Interviewer: The target is a DJ-1/PfpI family protein from Actinomycetes: MNLRRRQAMEGDWEHAEVFDVDVPVADANADDYDMLVLPGGTLNADSLRLDADASKLVEAFFAADKPVAAICHAPWILAQTGLAKGRKLTSYESIKVDMQNAGAAWEDSELVVDGNLITSRNPGDLEVFNAALIEALSK

The starting nanobody, numbered sequentially, is: EVQLVESGGGLVQPGGSLRLSCVGSGRISDYYRMGWYRQAPGQEPEFLARIIVTDFTYYADSVKGRFTISRDLAKSTVYLQMDYLKPEDTAVYYCNARGFGYRDDAWGQGTQVTVSS

Folding the sequences together gives this model.
């Protein structure tokens, strides 16, 4: 799980200094960050959705109404926690049925934004995904 | 269609407590987040507390430790327990909620809380 600091994401994405603060998830506080970015990777996402501290951090960002961005398999944790229920989102196609069974309105789109939730399907969508991250941070 | 009704406001002495209620016309379980805001005359609305579908809660710094949000799904009700009230807490208190499939929050009409000697 990667945390993004507002300072590191200010300015142009191509020239932005991105500082991934590798804080143990148990020690991370949503109040210290402007956005949560959940990276893809099947094994990474599968491990993350079973991590109670990771789940708690994701819930904290939703409760604070702060941006949460998830690409590829990363949305799996939203199904695991119940946060996907009733949300518009996308994901890697292989977990589509999981997301739908969790109550999400799944869309086959390169980008889906539903309030604080920003999702994309796969690495082919990264350009649009990253543009959405920059826009969310400039608010 | 979706309606929220706040109640429980009133006059209370400094240091006192008050519990606000917000009853939804639909099932509270149909909302993925619910919250409380307040607005004093001539001021911008202030976020106070939020509870999301997983029962996780979040509070504004100004009320942490004094206010507690909770919900009772069987009664379709969200509560705001307010303790150690101060004159600065005087405002109209609003409940809001965001339901599945809706783009905008639903808002109640508000309930007045007045904290004075």
């Amino acid at each position: 799980m990667n945390l993004r600091r507002r300072q590191a994401m200010e300015g142009d994405w191509e020239h932005a200094e991105v500082f991934d603060v590798d804080v143990p998830v148990a020690d991370a506080n949503a109040d210290d960050y402007d956005m949560l970015v959940l990276p893809g990777g099947t094994l990474n996402a599968d491990s993350l959705r079973l991590d109670a501290d990771a789940s708690k951090l994701v819930e904290a960002f939703f409760a604070a109404d702060k941006p949460v961005a998830a690409i590829c398999h990363a949305p799996w944790i939203l199904a695991q926690t119940g946060l996907a229920k009733g949300r518009k989102l996308t994901s890697y196609e292989s977990i589509k049925v999981d997301m739908q069974n969790a109550g999400a309105a799944w869309e086959d789109s390169e980008l889906v934004v539903d309030g604080n939730l920003i999702t994309s399907r796969n690495p082919g969508d990264l350009e649009v995904f990253n543009a959405a991250l920059i826009e969310a941070l400039s608010k | 269609e979706v309606q929220l009704v706040e109640s429980g406001g009133g006059l209370v002495q400094p240091g006192g407590s008050l519990r606000l209620s917000c009853v939804g016309s639909g099932r509270i379980s149909d909302y993925y987040r619910m919250g409380w805001y307040r607005q004093a005359p001539g001021q911008e609305p202030e976020f106070l507390a939020r509870i999301i579908v997983t029962d996780f809660t979040y509070y504004a710094d100004s009320v942490k430790g004094r206010f507690t949000i909770s919900r009772d799904l069987a009664k379709s009700t969200v509560y705001l327990q307010m303790d150690y009230l101060k004159p600065e807490d005087t405002a109209v208190y609003y409940c809001n909620a965001r339901g599945f499939g809706y783009r905008d929050d639903a808002w109640g009409q508000g309930t007045q809380v007045t904290v004075s000697s």

Designer: Every structure and every effect on binding here comes from computation, not experiment.

Interviewer: The first candidate swaps Y32E and T54H into the nanobody. Is it predicted to bind more poorly?

Designer: Yes, far more poorly. Y32, in CDR1, rests against the target's R87, while T54, in CDR2, hydrogen-bonds to target E59 and touches L83. The candidate has no reliable docking position, so I can't assign blame to either swap.

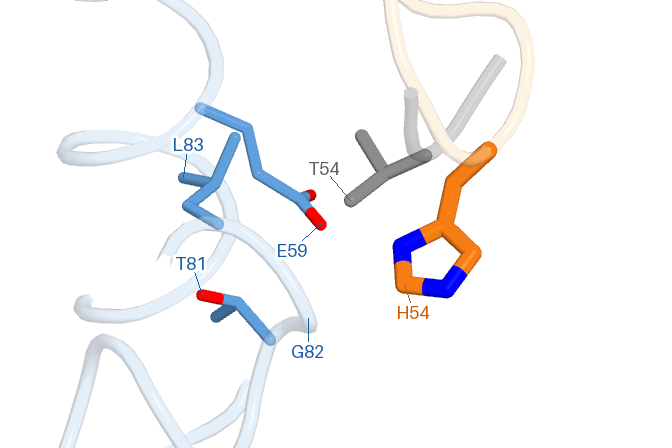
T54H near target E59, T81, G82 and L83, with the old side chain gray, the new one orange and target residues blue. The close-ups each come from a single predicted structure, whose polar contacts are dashed; some don't hold up in repeat predictions, and the text doesn't count them.

Interviewer: Up, down or flat: predicted binding after S29I and F100L?

Designer: Far down. S29 only grazes target K85, but F100, in CDR3, lies against K85 and G86. Leucine lacks a flat ring to lay on that loop, which may matter, though both swaps could contribute. No convincing complex emerges.

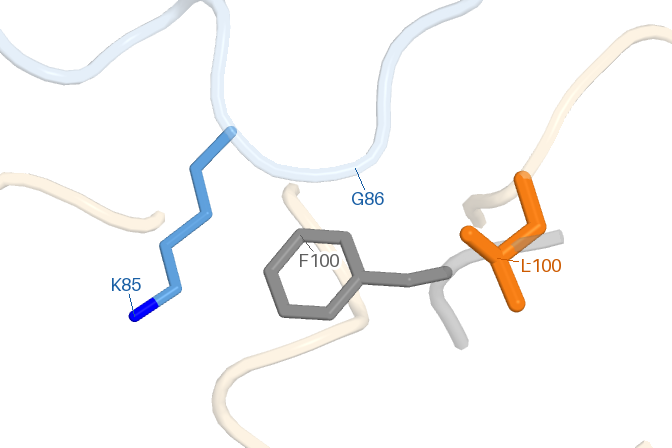
F100L beside target K85 and G86.

Interviewer: Do T54K and T57E improve predicted binding?

Designer: No, they make it much worse, leaving the placement uncertain. T57 only brushes target A63. Lysine might seem a partner for target E59, but it is much longer than the threonine that already bonds there and may not fit.

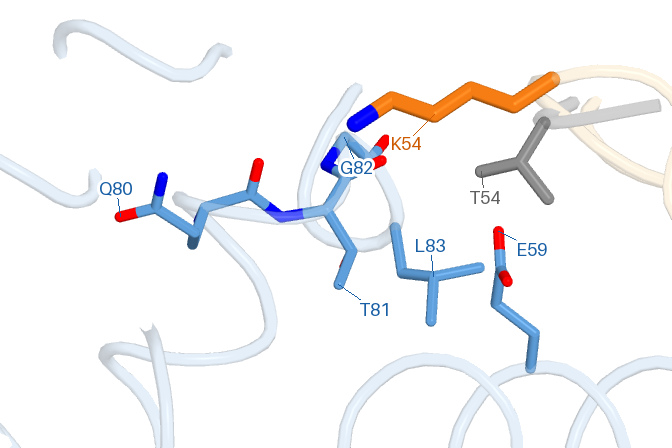
T54K, laid onto the earlier design's pose, near target E59, G82 and L83.

Interviewer: What is the predicted effect of Y32D with G101S?

Designer: Decline, and a steep one. Aspartate offers charge to target R87 but gives up tyrosine's broad surface. Serine restricts a flexible CDR3 position that skims target G86. Without a dependable complex, either explanation is tentative.

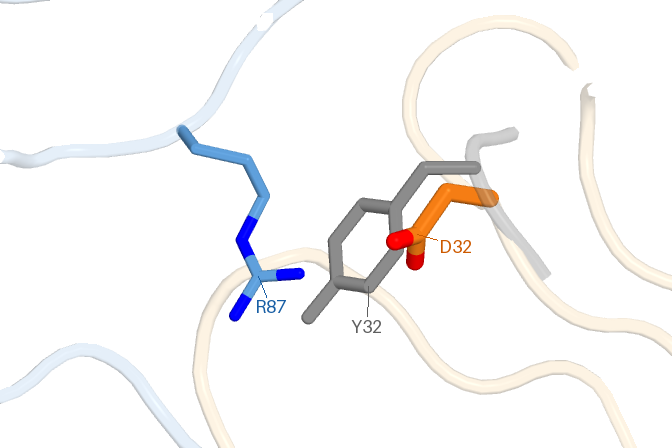
Y32D beside target R87.

Interviewer: With Y32H and Y58F, is the modelled binder stronger or weaker?

Designer: Much weaker, again without a settled position. Histidine shrinks the ring against target R87. In CDR2, Y58 lies on target A63 and A64 and hydrogen-bonds to D31, and phenylalanine lacks the hydroxyl for that bond. The effects can't be separated.

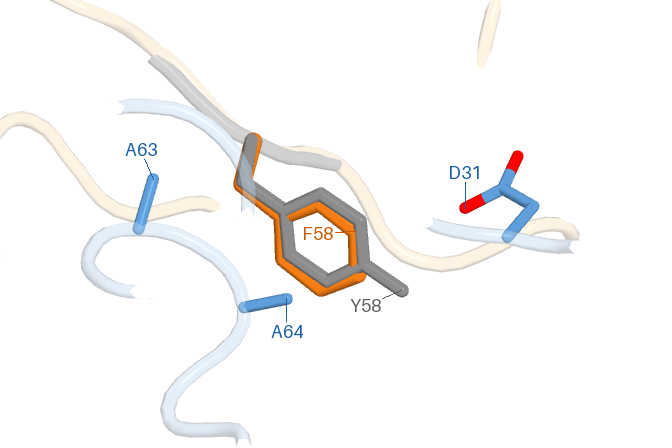
Y58F near target D31, A63 and A64.

Interviewer: Is Y58R alone expected to be a poorer binder than the parent sequence?

Designer: No, a better one. Arginine keeps the packing on target A63 and A64 and replaces the hydrogen bond to D31 with a salt bridge. Its long stem and charged tip seem to suit small nonpolar residues beside an acid. This becomes the parent sequence.

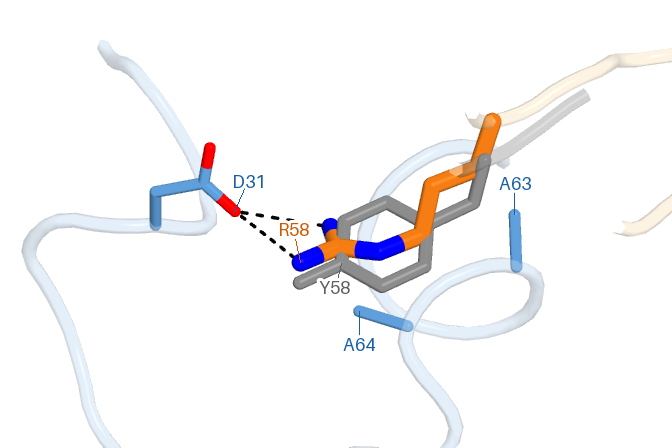
Y58R near target D31, A63 and A64.

Interviewer: Which way does computed binding move with I28L and V53D?

Designer: Sharply down, with no credible docking. I28 has no lasting contact with the target, while V53, in CDR2, sits against target L83. Putting a charge beside that leucine could be costly, though I28L might also disturb CDR1.

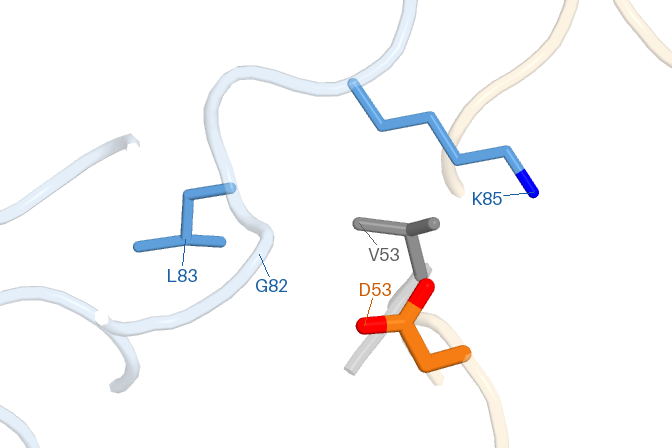
V53D, laid onto the earlier design's pose, near target G82, L83 and K85.

Interviewer: Do I52P and R58A help predicted binding?

Designer: No, they hurt it badly, and the binding mode becomes unclear. I52 nestles against E59, F62 and A63 on a target helix, and proline could distort the CDR2 backbone there. Alanine at 58 also forfeits the salt bridge to target D31.

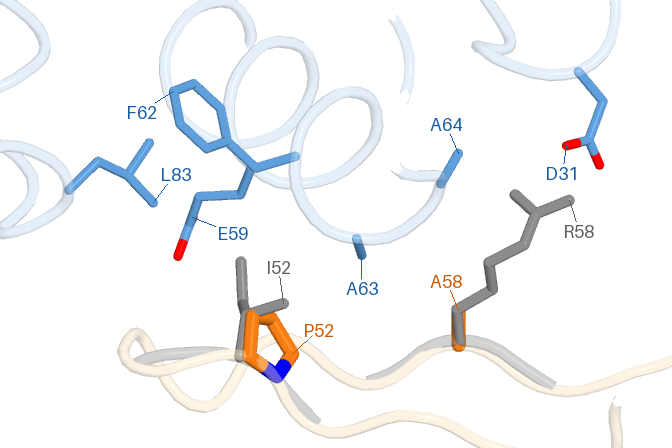
I52P and R58A, laid onto the earlier design's pose, near target D31, E59, F62, A63 and A64.

Interviewer: How would you sum up the prediction for F100H?

Designer: A large decline. Phenylalanine covers target K85 and G86, whereas the histidine candidate finds no trustworthy fit. A smaller, more polar ring apparently serves that loop poorly.

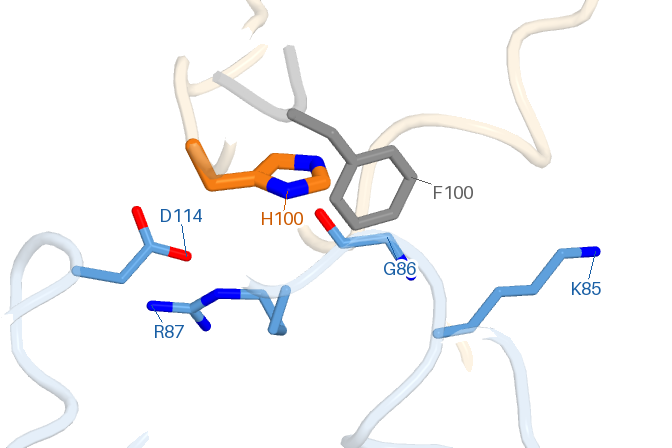
F100H near target K85, G86, R87 and D114.

Interviewer: And is F100Y predicted to be stronger or weaker than the parent sequence?

Designer: Weaker. Tyrosine keeps the packing on target K85 and G86 and also reaches R87, so the contacts don't explain the loss. The parent sequence keeps F100.

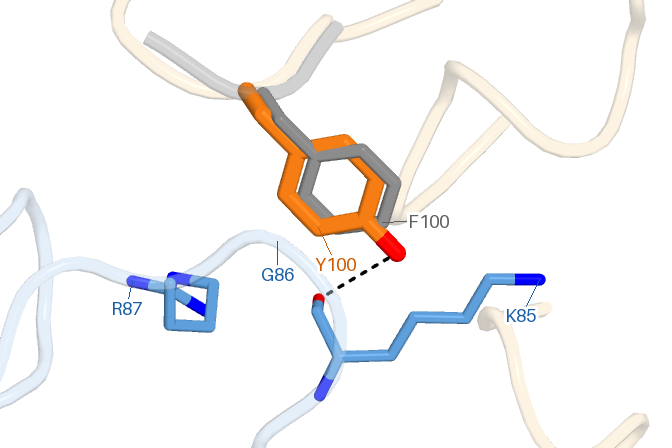
F100Y near target K85, G86 and R87.

Interviewer: Does V53N give a poorer binder in the model?

Designer: Yes, far poorer. Valine's nonpolar contact with target L83 is given up, and the complex is no longer well defined. In this sequence, a polar amide seems unable to make up for it.

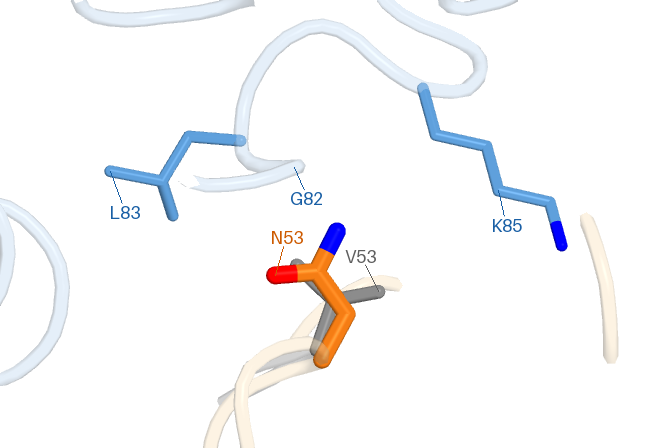
V53N near target G82, L83 and K85.

Interviewer: Is predicted binding up, down or flat with F56A and F100L?

Designer: Down a long way, with no clear placement. F56, in CDR2, spreads over target E59, A60 and A63, and F100 covers K85 and G86. Removing both rings probably strips away too much packing, though their shares are unknown.

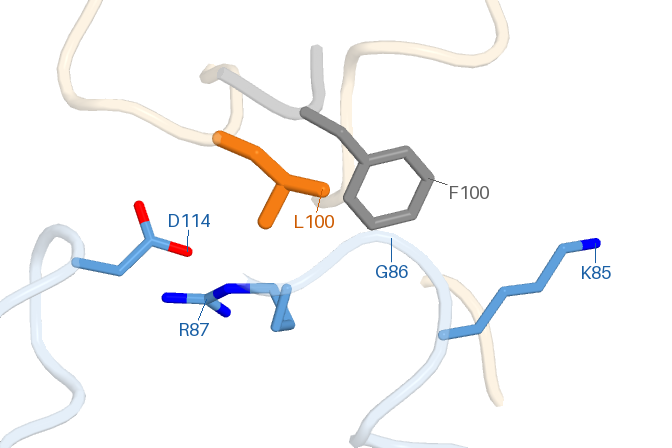
F100L, laid onto the earlier design's pose, near target K85, G86, R87 and D114.

Interviewer: Does pairing R33F with V53N improve predicted binding?

Designer: Yes. R33, in CDR1, loses its salt bridge to target D65, which F33 only grazes, but the nanobody's R98 takes over that bridge. N53 trades packing on target L83 for a hydrogen bond to the G82 backbone, and the nanobody's R50 gains packing on target A63.

V53N alone fares badly in the same parent sequence, so R33F makes the difference, perhaps by letting the loops settle differently. R33F is never tried by itself. Both swaps carry forward.

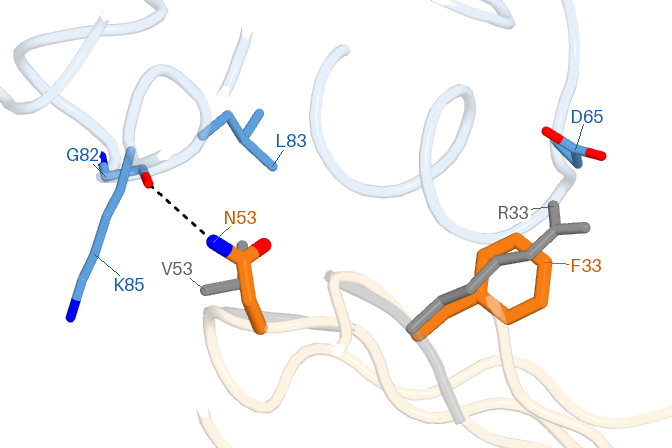
V53N and R33F near target D65, G82, L83 and K85.

Interviewer: What is the forecast for Y32Q with F100Y?

Designer: Improvement. Q32 gives up tyrosine's packing on target R87 and hydrogen-bonds to N116. Y100 covers target K85, G86 and R87, as F100 does by this stage. Nearby, the nanobody's Y102 gains a hydrogen bond to target D65 and packing on D65 and G115.

F100Y lowers predicted binding in an earlier parent sequence, so context appears to matter, and neither swap gets sole credit. Both join the parent sequence.

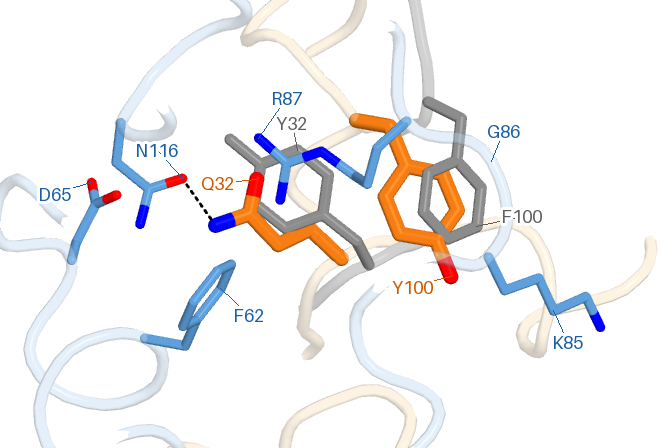
F100Y and Y32Q near target D65, K85, G86, R87 and N116.

Interviewer: Is Y102R expected to make a stronger binder or a weaker one?

Designer: A much weaker one. Y102 bonds to target D65 and lies against D65, G115 and N116, whereas arginine holds no lasting contact, despite the nearby acid. The nanobody's Y100 shifts from target K85 and G86 to F62, and its R50 loses packing on A63. The tyrosine probably helps hold CDR3 in place.

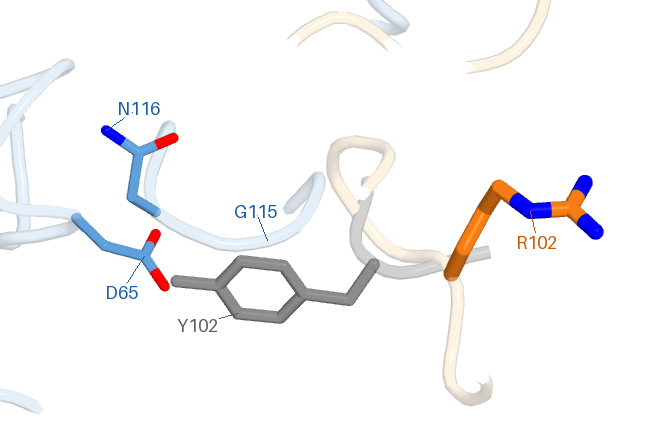
Y102R near target D65, G115 and N116.

Interviewer: Which design is best overall?

Designer: The one carrying Y32Q, R33F, V53N, Y58R and F100Y. It has a confidently modelled interface and is predicted to bind far better than the start: EVQLVESGGGLVQPGGSLRLSCVGSGRISDYQFMGWYRQAPGQEPEFLARIINTDFTRYADSVKGRFTISRDLAKSTVYLQMDYLKPEDTAVYYCNARGYGYRDDAWGQGTQVTVSS

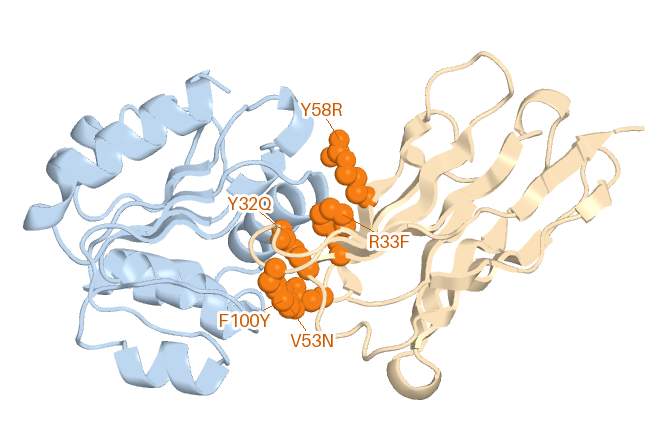
The whole final complex, with the target pale blue, the nanobody pale orange and side chains that differ from the start as orange spheres.

Interviewer: What does this target want from a binder?

Designer: The predictions favor nonpolar CDR2 side chains, I52 and F56, on the target helix around E59 and A63. Polar partners surround them: the nanobody's T54 bonds to target E59, its R50 and N53 to the backbone of A63 and G82, and its R58 pairs with D31.

In CDR3, they favor a six-membered aromatic ring at 100 over target K85 to R87, and tyrosine at 102 against D65 and G115. The nanobody's R98 and R103 pair with target D65 and D114, although R103 also sits near the like-charged K88. In CDR1, the neutral amide of Q32 reaches target N116.

They argue against histidine at 100, arginine at 102, N53 without F33, and combinations that strip out packing side chains. An opposite charge nearby is not enough to justify a swap: the favorable one at 58 also preserves the packing already there.